# Side chains at the interface of a minibinder and a MarR-type protein

The target is an HTH marR-type domain-containing protein from Rhodobacterales, and the binder is a 64-residue minibinder. Nothing here is measured in a lab: structures and outcomes alike are computed predictions.

Target sequence: MTQPPVKPTYNGKTYRDIVDEHLRNSRVPAGAGEALVMLDQTLFQMSRQVLKGDLVAAFLRQEDCGLEPAVFQGLAAVVRVANGVGRPAPAQPTVGSLAEELSIDPSRASRIAAALIEKGYVRRAAAQDDGRKSVLEITARGGALLQAFFRFKWQRLVGIFEDWSEEEITTFSRLLGRYAGSLTPTGGGGT

Starting design: MTLDEAILLLMFFIAKASKDPNGQEKAKDFLKKLKEDNPEFSEEDKEELAEAYRNLLFMFFTPP

The predicted pose of the binder on its target:
């Protein structure tokens, strides 16, 4: 009989029972139930990994440099602003542009900038158009750390797919892209 | 939409946008739209989505 109740209860129906009911009322093959449940669980785990920033955390542990992930994200943000990566044009990074880039409040951005400067990854400089303005510049040490992360990321990514066939990689990329396209909300103005 | 679905959608959008010269601005607009379209998200949910956004910008927009 019963499992212990989970709040809220579903009148004795399990999560899987609910999934199976939906499949019976759809054009989705009835035999796909187990695969869909496993897929749902896998996608949930992937979203948790993105939220936790597990790759960045793993890199920072390996480097043992005492840098918090949020501070390291700030280093990358300084470079993105300075070089115009994914932006219309390069700009001189400031604490303000760091706050905007990371979508954080100014006091948090100020603490991140201070930590980067204290550790020698970033330095203050005078703005070209106003010597009273302070801009942030990446140092050679900061650049080297980002390059090391880029190598770490790609080595790990390639390692995941080393025993996959070309067809498997291509099919996975296509199917995942199709799934991702289907997640787009039906018209933002569709009310 | 669940928070986890929004995080995955954000990941796929940012990965595609990384090839666009204005991709980061488009990603920022998309994050704003996700929050607006999901008013049921708690303040904690919105902060988690912003954290995912920051992780994804790092992953897809940081040059070699």
């Amino acid at each position: 009989m019963t499992q212990p109740p989970v709040k809220p209860t579903y009148n004795g129906k399990t999560y899987r029972d609910i999934v199976d009911e939906h499949l019976r009322n759809s054009r989705v093959p009835a035999g796909a139930g187990e695969a869909l449940v496993m897929l749902d669980q896998t996608l949930f785990q992937m979203s948790r990994q993105v939220l936790k920033g597990d790759l960045v955390a793993a890199f920072l542990r390996q480097e043992d440099c005492g840098l918090e992930p949020a501070v390291f994200q700030g280093l990358a943000a300084v470079v993105r602003v300075a070089n115009g990566v994914g932006r219309p044009a390069p700009a001189q990074p400031t604490v303000g542009s760091l706050a905007e880039e990371l979508s954080i409040d100014p006091s948090r951005a100020s603490r991140i900038a201070a930590a980067l400067i204290e550790k020698g990854y970033v330095r203050r400089a005078a703005a070209q158009d106003d010597g009273r303005k302070s801009v942030l510049e990446i140092t050679a040490r900061g650049g080297a750390l980002l390059q090391a992360f880029f190598r770490f990321k790609w080595q790990r990514l390639v390692g995941i797919f080393e025993d996959w066939s070309e067809e498997e990689i291509t099919t996975f990329s296509r199917l995942l892209g199709r799934y991702a396209g289907s997640l787009t909300p039906t018209g933002g103005g569709g009310t | 939409m669940t928070l986890d679905e929004a995080i995955l959608l954000l990941m796929f959008f940012i990965a595609k946008a990384s090839k666009d010269p204005n991709g980061q601005e488009k990603a920022k607009d998309f994050l704003k739209k996700l929050k607006e379209d999901n008013p049921e998200f708690s303040e904690e949910d919105k902060e988690e989505l912003a954290e995912a956004y920051r992780n994804l910008l790092f992953m897809f927009f940081t040059p070699p």

The binder's first helix lies against target Leu43, Ser47 and Val50, also reaching Leu176 and Leu183. The start of its second helix meets the target's Gly86–Arg87 loop and Glu101. Its third helix runs past target Leu51 and Gln73 toward Phe149, and its tail ends at target Phe150. Each variant is made from the best design so far, which I call the template.

## 1. E51V

Binder Glu51, in the third helix, packs against target Leu51. It seems from the prediction that E51V binds about as strongly as the starting design, which remains the template. Valine keeps that packing, so the charge appears dispensable.

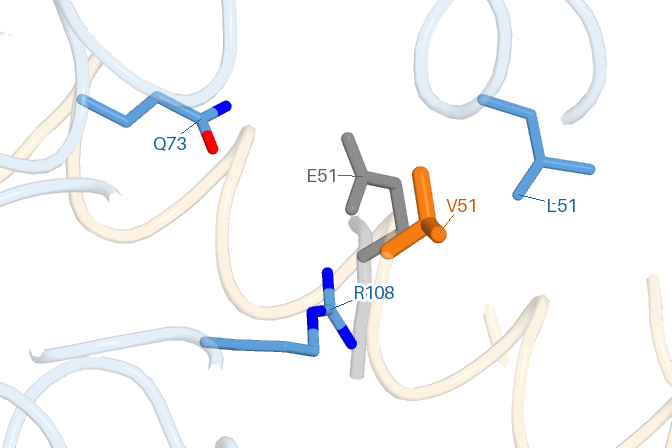
E51V near target Leu51, Gln73 and Arg108, with the old side chain gray, the new one orange and target residues blue. Here and below, any dashes link polar atoms that lie close in one sampled model; the text follows the consensus of the predictions, so the two can differ.

## 2. Q24H

Binder Gln24, in the second helix, hydrogen-bonds to target Glu101 and, backbone to backbone, to Gly86. I'd call Q24H a predicted winner for binding, and it becomes the template. Histidine keeps both bonds, adds one to target Arg87, and packs against Arg87 and Glu101. Its flat ring can both donate and accept hydrogen bonds, which probably suits these oppositely charged neighbors. Elsewhere, binder Glu51 gains a hydrogen bond to target Gln73.

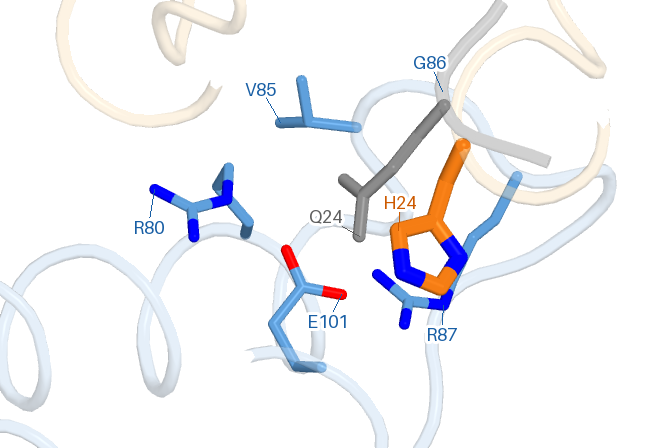
Q24H beside target Gly86, Arg87 and Glu101.

## 3. L9A

Binder Leu9, in the first helix, rests on target Leu183. With L9A, predicted recognition of the target equals the template's, so Leu9 stays. Alanine makes no steady contact, suggesting that this packing contributes little.

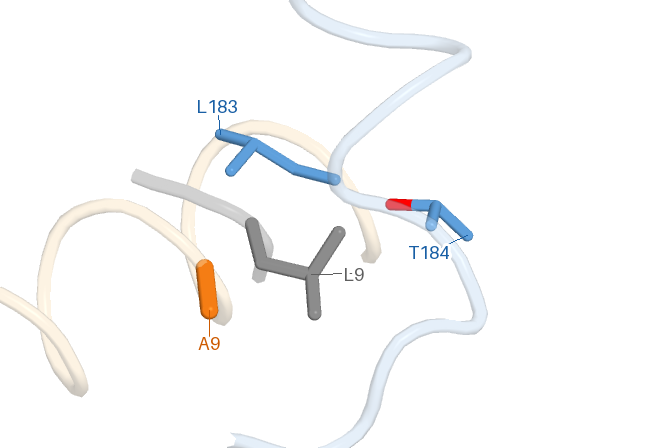
L9A near target Leu183 and Thr184.

## 4. F58M

Binder Phe58, in the third helix, sits in a pocket formed by target Val56, Phe72, Gln73, Ala76, Leu146 and Phe149. The F58M variant seems, as modelled, to bind more strongly than the template, and replaces it. Methionine keeps all these partners except Leu146, while binder Arg54, Asn55 and Leu57 gain packing on target Gln73, Gly53 and Arg80, respectively. I infer that a flexible hydrophobic chain fills the pocket while letting the helix settle better than a rigid ring does.

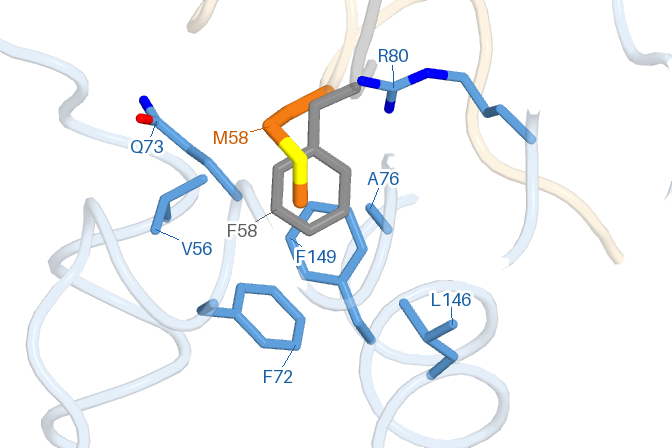
F58M among target Val56, Phe72, Gln73, Ala76, Leu146 and Phe149.

## 5. P64H

The binder's last residue, Pro64, lies on target Phe150. I'd call P64H neutral for predicted binding, and the template stands. Histidine lies on the same ring. Binder Thr62 gains a hydrogen bond to target Lys153, while binder Arg54 loses its packing on Gln73, perhaps an even trade.

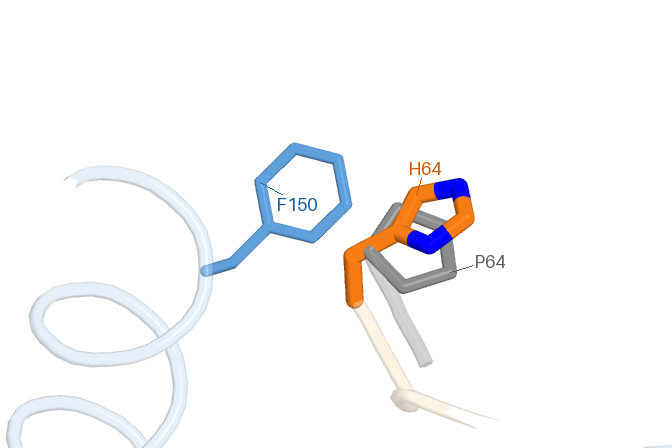
P64H against target Phe150.

## 6. L3H+I7L+K28R+F61Y

Binder Leu3 grazes target Arg48, Ile7 packs on target Ser47 and Val50, Lys28 forms a salt bridge with target Glu100, and Phe61 covers target Val85 and Gly86. Predicted recognition is poorer than the template's, and the set is dropped.

His3 remains peripheral, and Tyr61 adds packing on target Arg80. Leu7 only brushes the target, and binder Asp4 loses its hydrogen bond to Ser47. Arg28 keeps the salt bridge but approaches the like charge of target Arg87. A loosened first helix or repulsion could be responsible, but no substitution is isolated.

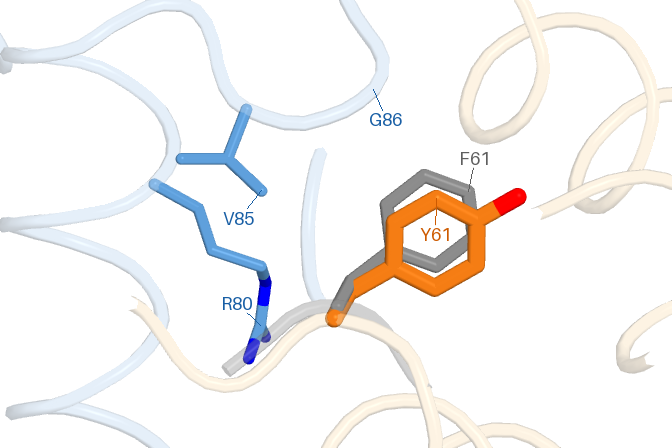
F61Y beside target Arg80, Val85 and Gly86.

## 7. E51M

Binder Glu51 now both packs on target Leu51 and hydrogen-bonds to target Gln73. E51M seems to match the template in predicted binding and is not kept. Methionine retains only the packing. As with valine, a nonpolar surface against the leucine appears sufficient.

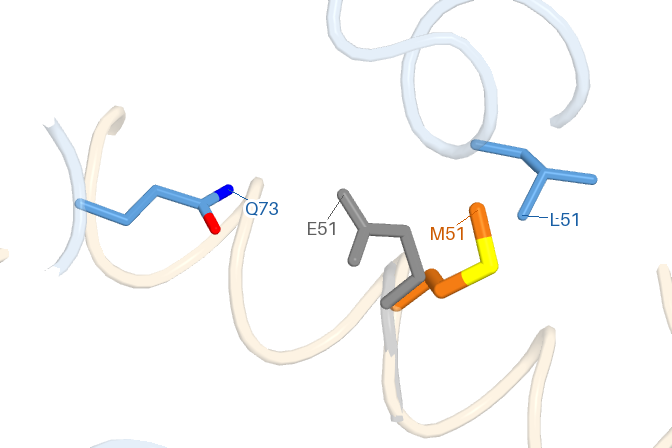
E51M beside target Leu51 and Gln73.

## 8. N22S+A52N+M58G+P63V

Binder Asn22 skims target Gly86 and Pro88, and Ala52 skims target Val50 and Leu51. Binder Met58 fills its pocket, while Pro63 packs on target Val79, Arg80 and Val85. I'd call this combination a heavy loser for predicted binding, and it is discarded.

Ser22 and Asn52 hardly touch the target, Val63 shifts to target Asn83, and binder Asp4 and Ile7 lose contacts around target Ser47. Glycine at 58 empties the pocket and tends to destabilize helices. It is my main suspect, although the other substitutions may contribute.

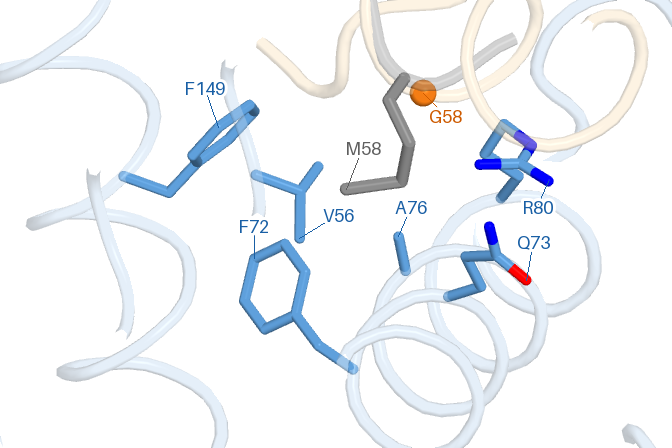
M58G among target Val56, Phe72, Gln73, Ala76 and Phe149.

## 9. N22T

Binder Asn22, in the loop before the second helix, has only glancing contact with target Gly86 and Pro88. Computed recognition by N22T is level with the template's, so asparagine stays. Threonine packs on Pro88, apparently too small a contact to matter.

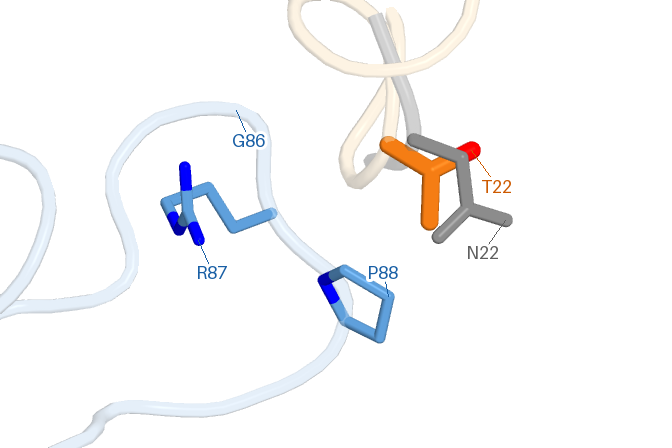
N22T beside target Gly86, Arg87 and Pro88.

## 10. P64F

Binder Pro64 still rests on target Phe150. The P64F variant is predicted to bind about as strongly as the template, which is retained. The larger ring also reaches target Leu146 and Gln147, but binder Arg54 and Thr62 lose packing on target Gln73 and Phe149. Extra contact at a chain end, which is often mobile, may be worth little.

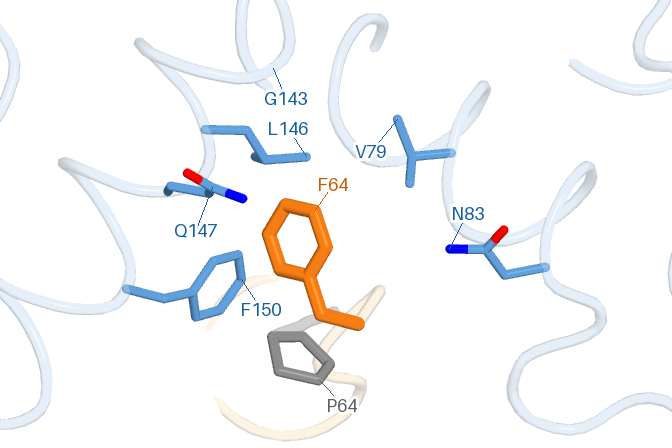
P64F near target Leu146, Gln147 and Phe150.

## 11. R54K

Binder Arg54, in the third helix, packs on target Gln73, Leu102 and Ile104 and hydrogen-bonds to the backbone of Leu102 and Ser103, despite the nearby positive charge of target Arg108. I'd call R54K a predicted loser for binding, so arginine stays.

Lysine keeps the Leu102 packing and the repulsion but loses the backbone bonds, and binder Glu47 loses its salt bridge to Arg108. What matters is probably arginine's broad guanidinium group, which can donate to neighboring carbonyls together, more than its charge.

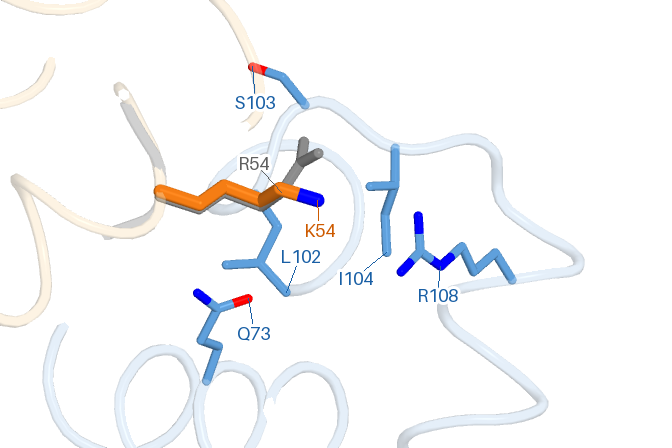
R54K beside target Gln73, Leu102, Ser103, Ile104 and Arg108.

## 12. P21W

Binder Pro21, in a loop, makes a backbone-to-backbone hydrogen bond with target Arg87. In P21W, modelled recognition matches the template's, and the substitution is left behind. Tryptophan preserves the bond and adds packing on target Pro88. As at position 22, covering that proline brings no evident benefit.

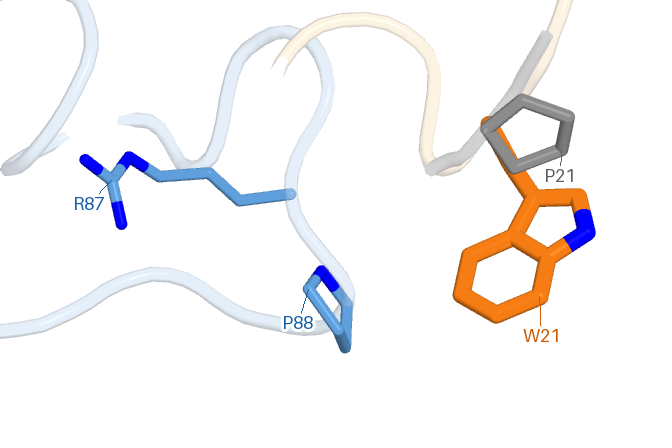
P21W beside target Arg87 and Pro88.

## 13. A52L

Binder Ala52, in the third helix, lightly touches target Val50 and Leu51. A52L seems, in the prediction, to bind less strongly than the template and is rejected. Leucine packs on both, and some contacts appear elsewhere, but binder Ile7 loses target Val50 and binder Asp4 loses its bond to target Ser47. The added bulk likely displaces the first helix.

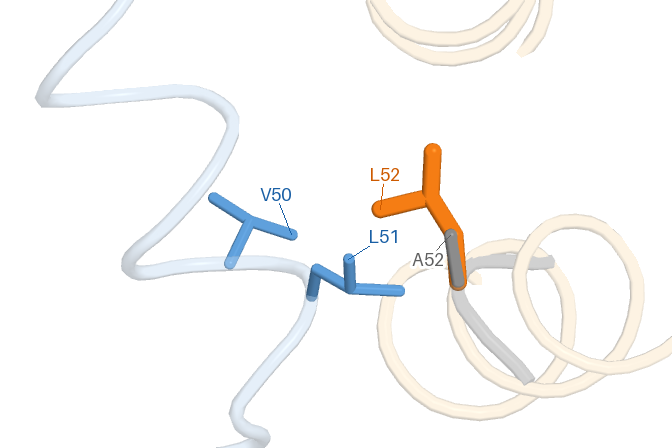
A52L against target Val50 and Leu51.

## 14. I14V

Binder Ile14, in the first helix, has no steady contact with the target. I'd call I14V neutral for predicted binding, leaving the template unchanged. Valine makes no steady contact either, and the binder apparently tolerates the smaller side chain.

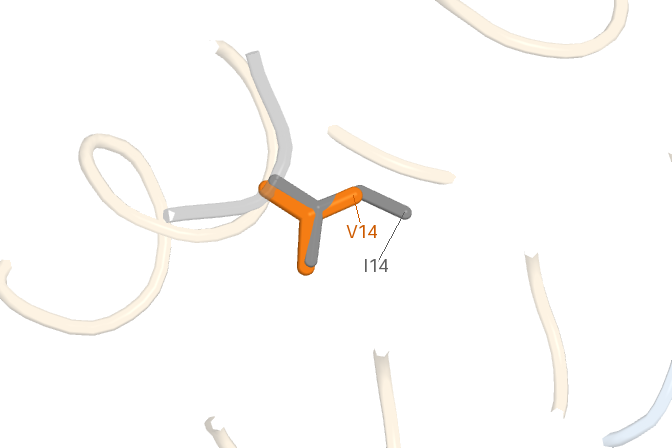
I14V, with no target residue close enough to be drawn.

## 15. F30Y+M59I+F61M+P64H

Binder Phe30 has no steady target contact, and the backbone of Met59 hydrogen-bonds to target Lys153. Binder Phe61 covers target Val85 and Gly86, and Pro64 lies on target Phe150. Predicted recognition improves over the template, and all these substitutions are carried forward.

Tyr30 stays off the interface, Ile59 and His64 keep their predecessors' contacts, and Met61 only grazes target Arg80 and Val85. Binder His24 gains a hydrogen bond to the target's Glu101 backbone, Thr62 one to target Lys153, and Pro63 packs on target Ala76. The binder may seat better overall, but the contacts don't identify a cause, and P64H alone was neutral.

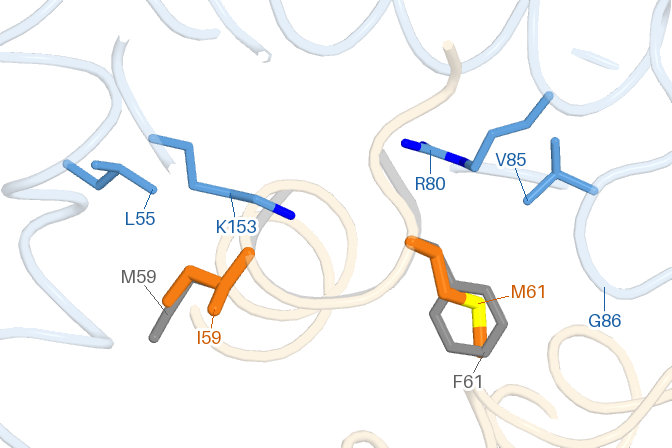
F61M and M59I near target Leu55, Arg80, Val85, Gly86 and Lys153.

## 16. I7F+L8F+N22M+E48P

Binder Ile7 packs on target Ser47 and Val50, and Leu8 on target Leu43 and Ser47. Binder Asn22 skims target Gly86 and Pro88, while Glu48 packs on target Leu51. This variant seems to bind far less strongly than the template in the prediction, and is dropped.

Phe7 shifts to target Leu51 and Phe8 to target Leu43 and Phe44, leaving Ser47, as does binder Asp4. Met22 packs on Pro88, while Pro48 scarcely reaches Leu51. The rings may crowd the first helix, and proline may distort the third, but their effects cannot be separated.

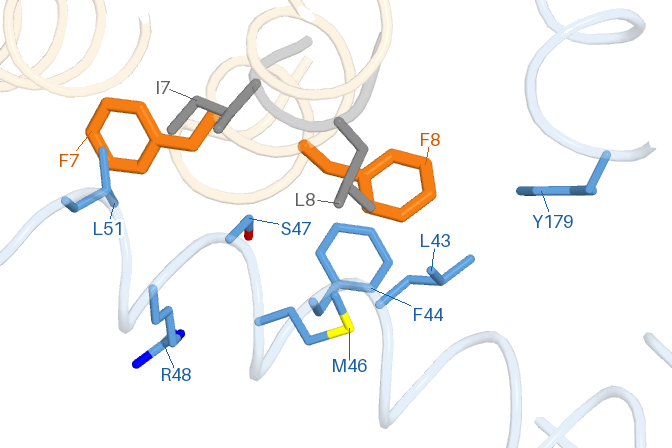
L8F and I7F near target Leu43, Phe44, Ser47, Leu51 and Tyr179.

## What the target wants from a binder

The best design carries Q24H+F30Y+F58M+M59I+F61M+P64H. It is predicted to bind far better than the start, with a confidently modelled interface.

Final design: MTLDEAILLLMFFIAKASKDPNGHEKAKDYLKKLKEDNPEFSEEDKEELAEAYRNLLMIFMTPH

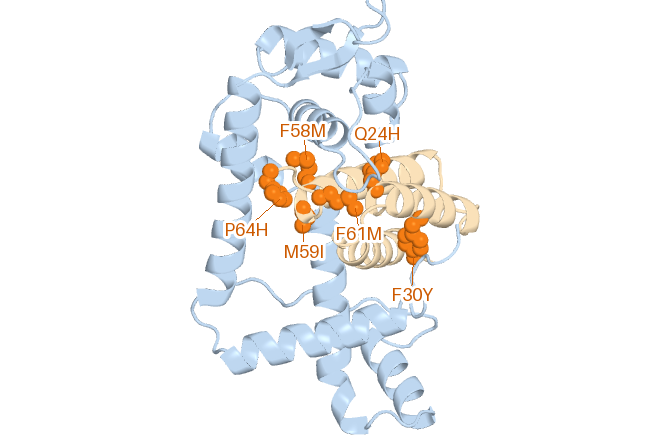
The final complex, with the target pale blue, the binder pale orange and side chains that differ from the start as orange spheres.

The predictions favor histidine at binder position 24, bridging target Arg87 and Glu101; a flexible hydrophobic methionine at 58, in the pocket by target Phe72 and Phe149; and arginine at 54, bonding to the target's Leu102–Ser103 backbone. They also favor a small residue at 52 and a first helix seated on target Ser47 through Asp4, Ile7 and Leu8. Every variant that loses the hydrogen bond from Asp4 to Ser47 fares worse, though that is only an association.

Binder positions 9, 14, 21, 22, 51 and 64 tolerate the single substitutions tried, without predicted gain. The predictions argue against lysine at 54 and leucine at 52. Less certainly, since these came in combinations, they argue against glycine at 58, aromatic rings at 7 and 8, and proline at 48.